# Mutating a nanobody against ferrous iron transport protein A

Target, ferrous iron transport protein A from Alphaproteobacteria: MMNRRHSADKALPLALAGEGEHVRIHGLKGGKGLTRRLMDLGLALGSEVRIIQRRPGGAMIVARGNLRVALGAGMAQKVMVTISPPEKPRDDEMLANGAAA

Starting nanobody, numbered sequentially along the chain: EVQLVESGGGLVQPGGSLRLSCAASGYDVSNNHTGWYRQAPGKGREFVAAIFSDGDTDYADSVKGRFTISRDNSKNTVYLQMNSLRAEDTAVYYCAAVDLSYTGSRYWGQGTQVTVSS

In silico complex, binder last:
């Protein structure tokens, strides 16, 4: 009956994702030039990536499967993503209660 | 350890204003990214505004022109000035930081309630 998907999945800049998070590329704030550069890097709208590494100054490395892509800080600020749900609650295995700080 | 403490929430009439504060410790707001998010009852957490380490800002379309993010590096605090508040702005507001220097992780505050009601 009712489709509720739009209210749960709001886009944010990729620059705000932390290491280990899974995100889906939702949109771009840079026009056709940015879109072309992402496609040349093997990333497209709808691609799901994981944040592998953050660097000082805001650059980052992301992965799509076995493909790793380095993104500069400016690009990371212009790529809009949605947070993908974690595939499993694996953090519970490492933090027995999850209730600590 | 990164800690974020939000304050400034409360009850306000439509058209009113509030200023939220996010006091940070364990990182410098001038060297990291800080953002505000909100979560209304029964909904997912949504992006509101960000101030990046280089000082650039970004906003969700729903708040552009009404909300302003800023920071005071001497107090290690990020602010969200909310003007022209509407009922749909009612939510728990969370501050979040991305640590660019050490962990690369995103950290969350505990949230502060904003209620816009007649």
């Amino acid at each position: 009956m009712m489709n509720r998907r739009h209210s749960a999945d709001k886009a944010l800049p990729l620059a705000l994702a932390g290491e280990g998070e899974h995100v889906r590329i939702h949109g771009l704030k840079g026009g056709k030039g940015l879109t072309r550069r992402l496609m040349d890097l093997g990333l497209a709208l709808g691609s799901e990536v994981r944040i592998i590494q953050r660097r000082p100054g805001g650059a980052m490395i992301v992965a799509r499967g076995n493909l790793r892509v380095a993104l500069g800080a400016g690009m990371a600020q212009k790529v809009m993503v949605t947070i993908s749900p974690p595939e499993k609650p694996r953090d519970d295995e490492m933090l027995a209660n999850g209730a600590a700080a | 350890e990164v800690q974020l403490v939000e304050s400034g929430g409360g009850l306000v009439q439509p058209g009113g204003s509030l200023r939220l504060s996010c006091a940070a410790s364990g990182y410098d707001v001038s060297n990291n990214h800080t953002g505000w998010y909100r979560q209304a009852p029964g909904k997912g957490r949504e992006f509101v505004a960000a101030i990046f380490s280089d000082g650039d800002t970004d906003y969700a379309d729903s708040v552009k022109g009404r909300f302003t993010i800023s920071r005071d590096n001497s107090k290690n605090t990020v602010y969200l000035q909310m003007n022209s508040l509407r009922a749909e702005d009612t939510a728990v507001y969370y501050c979040a930081a991305v640590d660019l220097s050490y962990t690369g992780s995103r950290y969350w505050g505990q949230g502060t309630q904003v209620t816009v009601s007649s």

All structures and outcomes here are computed predictions, and real binding may differ.

## Candidate 1

Q: In the starting nanobody, our first template, Ala50 packs against target Leu16, Tyr59 grazes target Lys29, Leu100 meets target Gly58, and Gly104 hydrogen-bonds backbone to backbone with target Glu19. Is affinity likely to rise or fall with Ala50Trp, Tyr59Leu, Leu100Ser and Gly104Met?

A: It is predicted to fall sharply, and no reliable complex emerges. Tryptophan may crowd target Leu16, but any of the four could contribute.

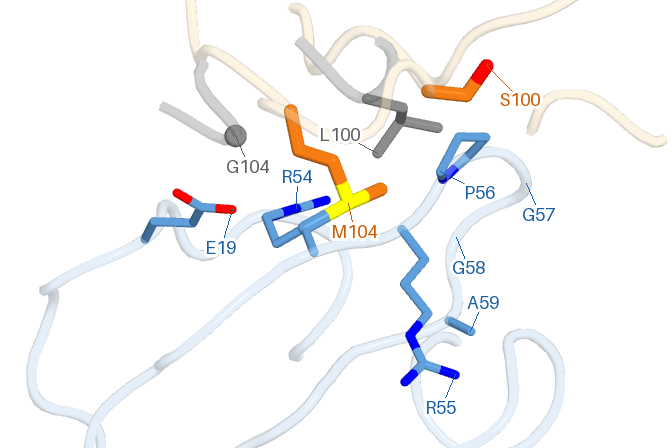
Gly104Met and Leu100Ser near target Glu19 and Gly58, with old side chains gray, new ones orange and target residues blue. These views use one predicted model apiece and draw its polar contacts as dashes; a bond that most other predictions lack is treated as absent in the text.

## Candidate 2

Q: Binder Gly104 bonds to target Glu19, while Arg106 hydrogen-bonds to target Leu16's backbone and salt-bridges target Glu21. Would binding suffer with Gly104Asp and Arg106Trp?

A: Yes, predicted binding suffers badly, with no dependable placement. Adding an acid and removing a positive charge beside two target glutamates probably makes a poor match.

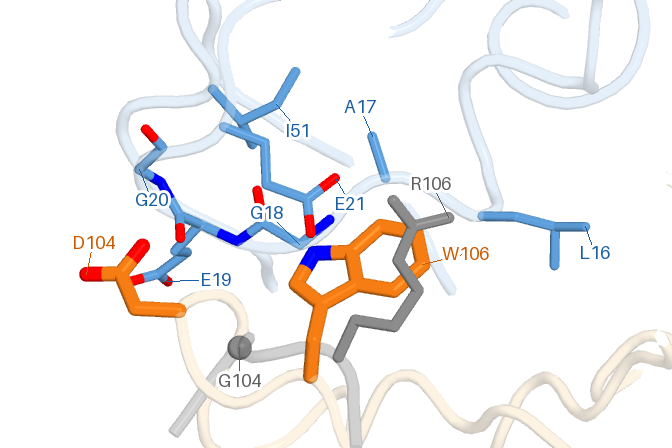
Arg106Trp and Gly104Asp, overlaid on the template's pose, near target Leu16, Glu19 and Glu21.

## Candidate 3

Q: Binder Phe52 covers target Pro13, Ala15, Leu16 and Gln77, and Asp58 salt-bridges target Lys29. Leu100 meets target Gly58, and Ser105 grazes target Gly18 and Glu19. Should I expect Phe52Tyr, Asp58Glu, Leu100Val and Ser105Thr to change binding?

A: Yes, for the worse, the model predicts. Tyr52 and Glu58 preserve the old contacts, Glu58 adds target Pro13, and binder Asp61 also pairs with target Lys29. However, Thr105 makes no steady contact and the shorter Val100 only skims target Arg54 to Pro56, so lost CDR3 packing may be responsible.

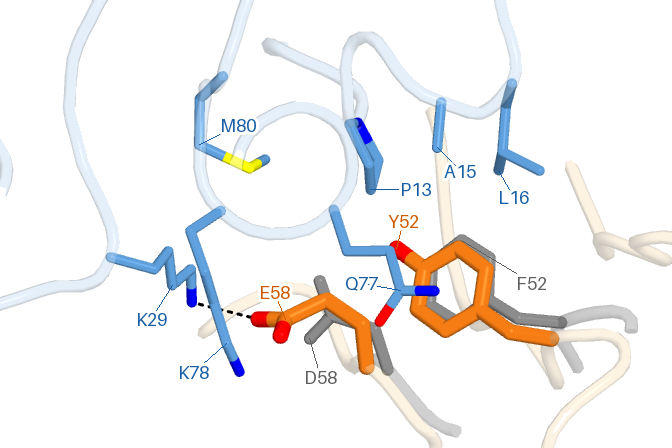
Phe52Tyr and Asp58Glu near target Pro13, Leu16, Lys29 and Gln77.

## Candidate 4

Q: Binder Asp54 grazes target Gln77, Asp58 pairs with target Lys29, Val98 packs against target Leu16, and Gly104 bonds to target Glu19. Would Asp54Leu, Asp58Tyr, Val98Asp and Gly104Trp loosen the grip?

A: Yes, the predicted grip loosens greatly, leaving no trustworthy pose. Removing a salt bridge and putting charge against a leucine are both plausible causes.

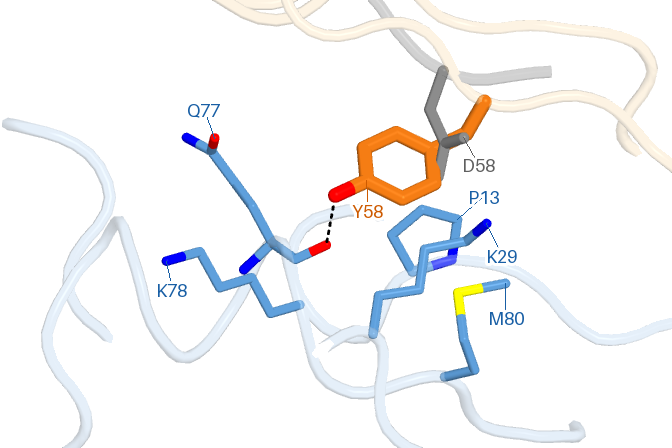
Asp58Tyr near target Pro13 and Lys29.

## Candidate 5

Q: Binder His33 rests on target Ala15 and Leu16, and Leu100 on target Gly58. What would you expect His33Tyr and Leu100Ser to do to binding strength?

A: Probably weaken it greatly, as the model cannot settle on a complex. The larger ring may fit poorly, or serine may give up useful nonpolar contact.

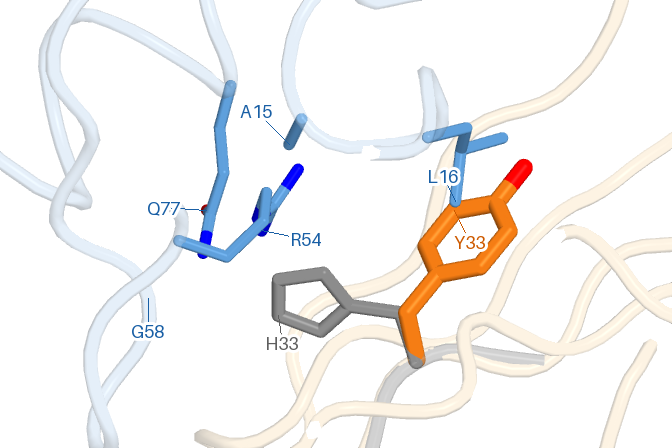
His33Tyr, overlaid on the template's pose, near target Ala15 and Leu16.

## Candidate 6

Q: Binder Val98 touches target Leu16, and Leu100 touches target Gly58. How's binding affected by Val98Ala and Leu100Phe?

A: Very negatively, in a prediction that yields no clear arrangement. Both positions stay hydrophobic, suggesting that size and shape matter at one or both.

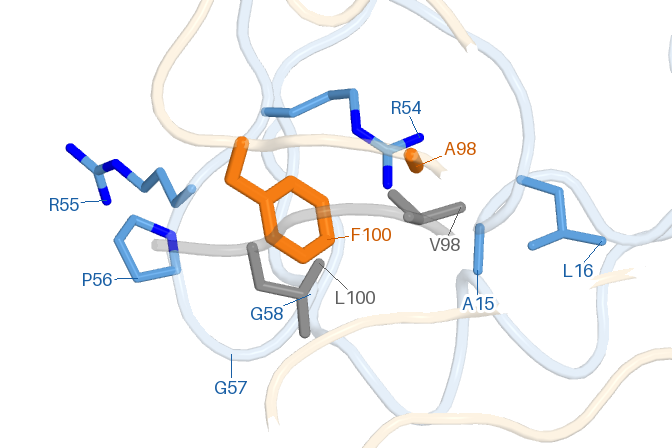
Leu100Phe and Val98Ala near target Leu16, Arg54 and Gly58.

## Candidate 7

Q: Binder Leu100 meets target Gly58, Gly104 and Ser105 lie by target Glu19, and Arg106 holds target Leu16 and Glu21. Do Leu100Arg, Gly104Ser, Ser105Thr and Arg106Lys gain or lose affinity?

A: They lose much predicted affinity, and docking becomes uncertain. Lysine keeps the charge but may not reproduce arginine's bonds, although no mutation is isolated.

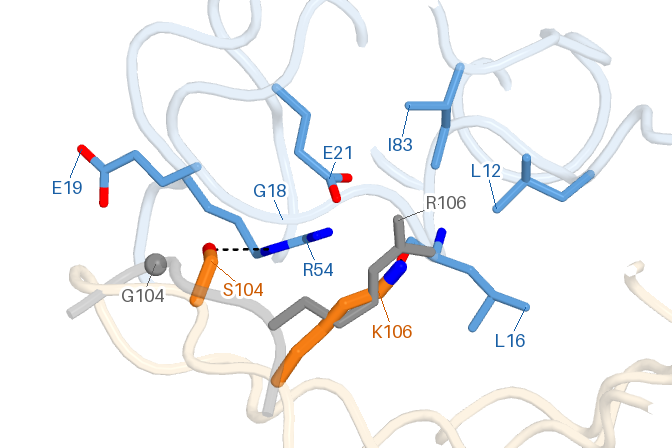
Arg106Lys and Gly104Ser near target Leu16, Glu19 and Glu21.

## Candidate 8

Q: Binder His33 lies against target Ala15 and Leu16. Would binding suffer with His33Asp alone?

A: Yes, predicted binding suffers severely, with no convincing complex. Losing the ring's packing may be costly in this particular template.

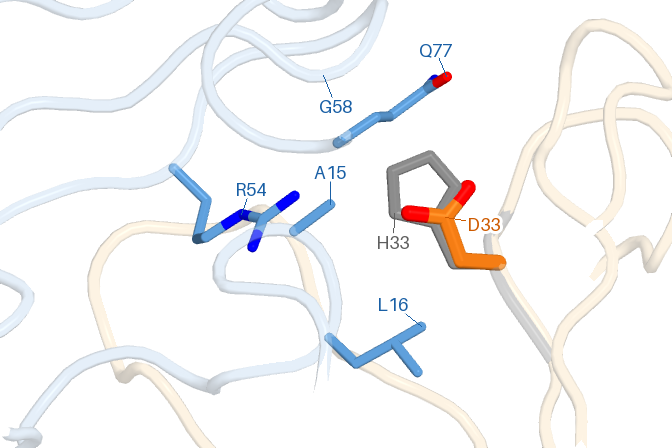
His33Asp, overlaid on the template's pose, near target Ala15, Leu16 and Arg54.

## Candidate 9

Q: Binder Ala50 sits against target Leu16. Should I expect Ala50Leu to leave binding intact?

A: No, expect a large change for the worse, with no reliable pose. There is probably room for only a small side chain, which also fits the Ala50Trp candidate.

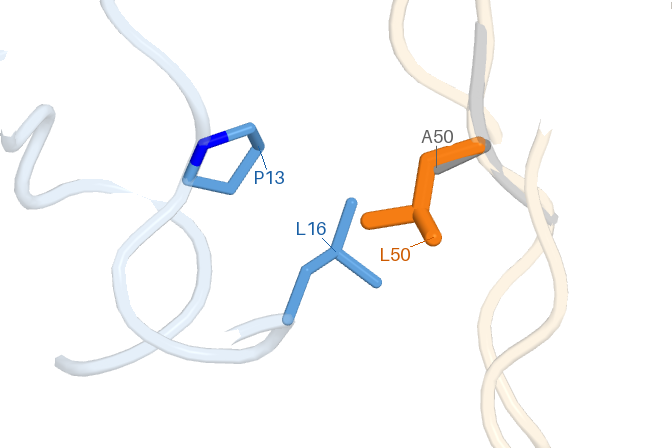
Ala50Leu, overlaid on the template's pose, near target Pro13 and Leu16.

## Candidate 10

Q: Binder Asp54 only brushes target Gln77. Would Asp54Ser loosen the grip?

A: No, the predicted grip tightens, and this becomes the template. Serine brushes the same residue, so contacts do not explain the gain. Shedding an unpaired charge may help.

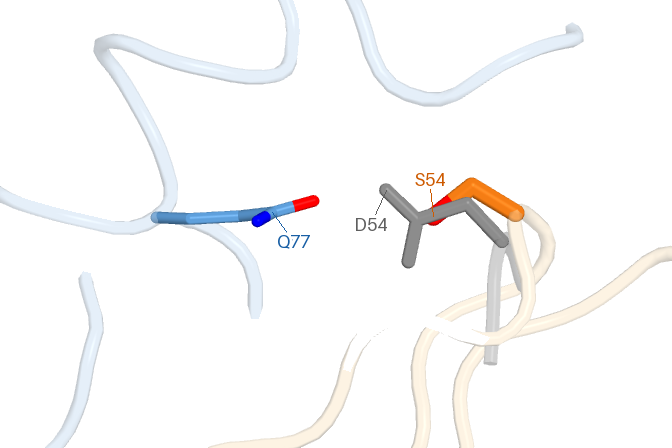
Asp54Ser near target Gln77.

## Candidate 11

Q: In the Ser54 template, binder His33 still packs against target Ala15 and Leu16. What would His33Asp do to binding strength now?

A: Probably nothing, the model says, so the template stays. Asp33 trades that packing for a salt bridge to target Arg54. The contrast with candidate 8 suggests that its effect depends on background, perhaps on the nearby acid at binder position 54.

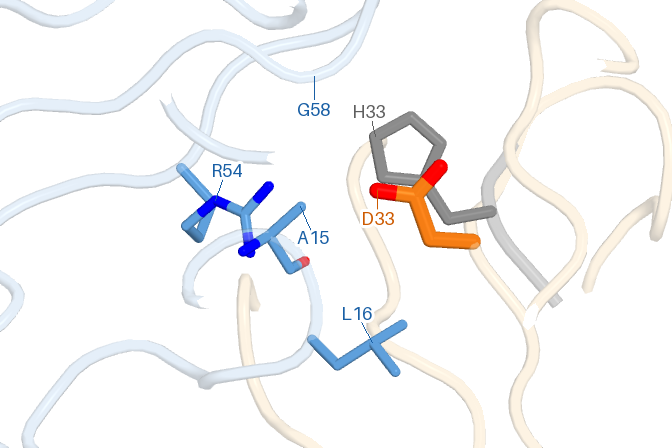
His33Asp near target Ala15, Leu16 and Arg54.

## Candidate 12

Q: Binder His33 contacts target Ala15 and Leu16, Asp56 grazes target Gln77, Ser105 grazes target Gly18, and Ser101 has no steady partner. How's binding affected by His33Asp, Asp56Asn, Ser101Gly and Ser105Lys?

A: Positively, by prediction, and all four enter the template. In a shifted pose, Asp33 salt-bridges target Arg54 and Asn56 hydrogen-bonds to target Gln77. Gly101 skims target Pro56, and Lys105 skims target Gly18 and Glu19. Binder Val98 and Arg106 gain packing on target Gly18 and Glu21, respectively. His33Asp alone was neutral, so the gain probably needs some of the others.

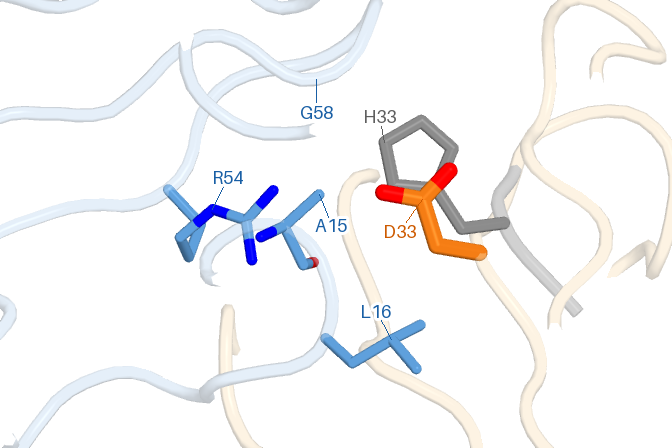
His33Asp near target Ala15, Leu16, Arg54 and Gly58.

## Candidate 13

Q: Neither binder Asn32 nor Tyr102 steadily touches the target. Are Asn32Ser and Tyr102Arg likely to raise or lower affinity?

A: They raise predicted affinity, and both join the template. The pose shifts, but neither new residue makes steady contact. Any effect is presumably indirect, perhaps through loop shape.

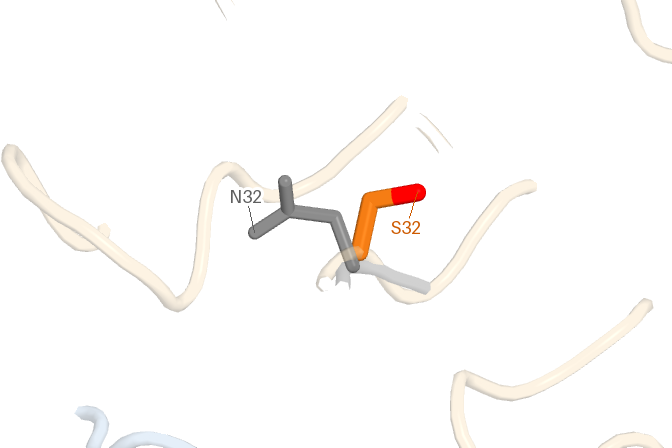
Asn32Ser, with the old binder overlaid on the new pose and no target residue close enough to draw.

## Candidate 14

Q: Binder Gly35 lies just within reach of target Leu16. Would binding suffer with Gly35Ile?

A: Yes, predicted binding suffers greatly. Ile35 packs against target Leu16, but its bulk seems to displace the binder. Binder Asp33 gains contacts with target Pro56 and Gly57, and Arg45 with target Asp9. Meanwhile, Phe52 leaves target Pro13, Asn56 loses its bond to target Gln77, and Asp58 stops packing against target Lys29.

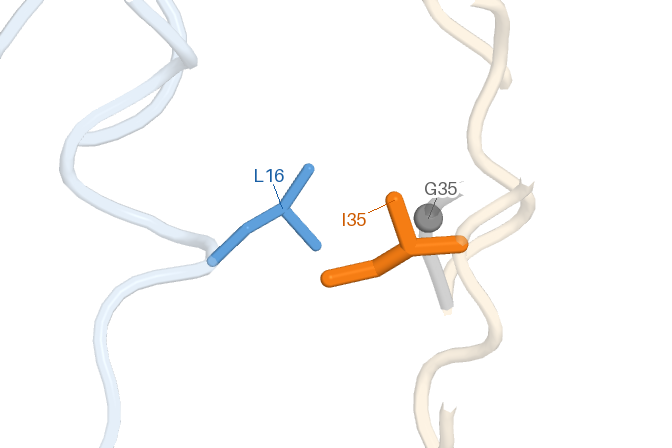
Gly35Ile near target Leu16.

## Candidate 15

Q: Binder Phe52 covers target Pro13, Ala15, Leu16 and Gln77, and Gly104 bonds to target Glu19. Should I expect Phe52Gln and Gly104Ala to change binding?

A: Yes, expect it to be much worse, with no settled complex. Glutamine may cover this largely nonpolar patch poorly, or the backbone bond may need glycine's flexibility.

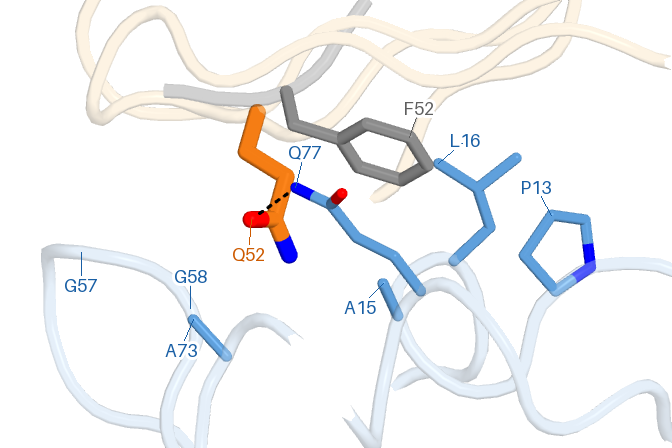
Phe52Gln near target Pro13, Ala15, Leu16 and Gln77.

## Candidate 16

Q: Binder Thr34 lightly touches target Leu16. Would Thr34Tyr loosen the grip?

A: Yes, the predicted grip loosens. Tyrosine adds no contact, and binder Val98 loses target Gly18, perhaps because the ring disturbs neighboring loops.

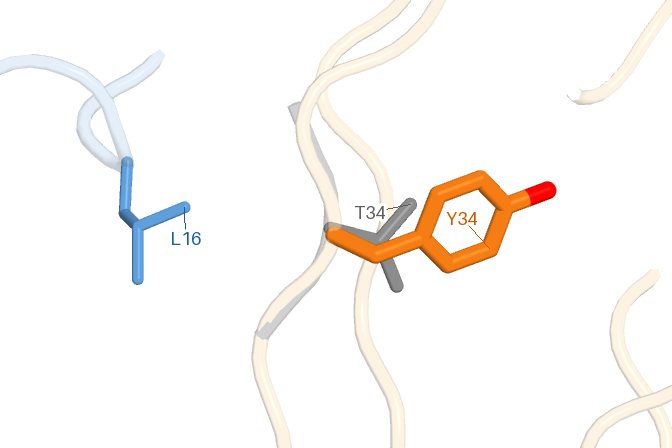
Thr34Tyr near target Leu16.

## Candidate 17

Q: Binder Tyr59 grazes target Lys29. What would you expect Tyr59His to do to binding strength?

A: Probably nothing, by prediction, so the template keeps tyrosine. Histidine makes the same glancing contact, suggesting a peripheral position. Binder Asp33 and Glu46 pick up target Ala15 and Asp9 without clear benefit.

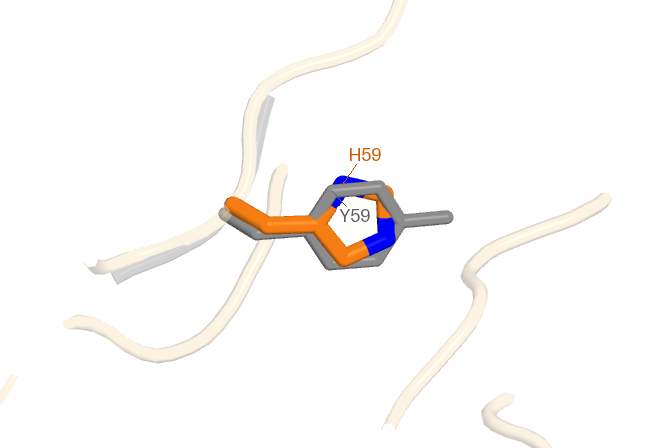
Tyr59His, with no target residue close enough to draw.

## Candidate 18

Q: Binder Phe52 covers the patch around target Leu16, Tyr59 grazes target Lys29, Lys105 grazes target Gly18 and Glu19, and Arg106 salt-bridges target Glu21. How's binding affected by Phe52Tyr, Tyr59Asn, Lys105Arg and Arg106Asn?

A: Very negatively, in a prediction with a different pose. Tyr52 moves to target Gly57, Gly58 and Ala73 and hydrogen-bonds to target Gln77. Asn59 and Arg105 lack steady partners, while Asn106 touches target Leu16. Tyr52 kept its place in candidate 3, so the lost salt bridge is a plausible, unproven cause.

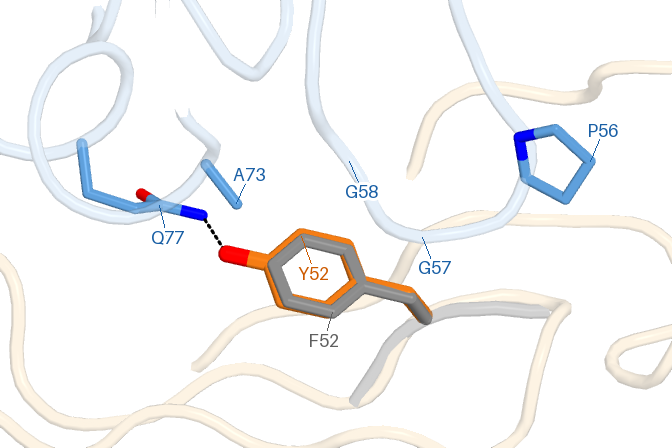
Phe52Tyr, with the old binder overlaid on the new pose, near target Gly57, Gly58, Ala73 and Gln77.

## The final design

Candidate 13 is the best overall, with far better predicted binding than the start. It carries Asn32Ser, His33Asp, Asp54Ser, Asp56Asn, Ser101Gly, Tyr102Arg and Ser105Lys.

Final sequence: EVQLVESGGGLVQPGGSLRLSCAASGYDVSNSDTGWYRQAPGKGREFVAAIFSSGNTDYADSVKGRFTISRDNSKNTVYLQMNSLRAEDTAVYYCAAVDLGRTGKRYWGQGTQVTVSS

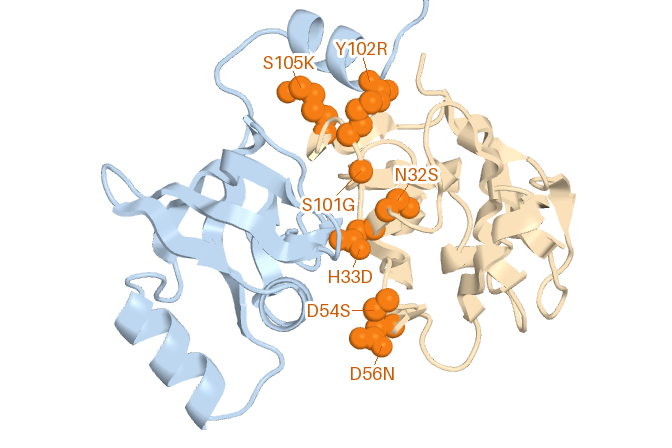
The final complex, with target pale blue, binder pale orange and mutated side chains as orange spheres.

## What this target wants

The predictions favor close nonpolar packing around target Leu12, Pro13, Ala15 and Leu16, supplied by binder Tyr37, Phe47, Ala50, Phe52 and Val98. Binder Leu100 packs against target Arg54 and Gly58.

Around this core, they favor complementary polar partners: binder Asp58 for target Lys29, Arg106 for target Glu21, Asn56 for target Gln77 and, in a suitable background, Asp33 for target Arg54. Binder Gly104 supplies a backbone bond to target Glu19, and serine beats aspartate at binder position 54.

The predictions disfavor bulk at binder positions 34, 35 and 50. Every candidate replacing binder Phe52, Asp58, Val98, Leu100, Gly104 or Arg106 also fares worse, so keeping them is prudent, although none is tested alone.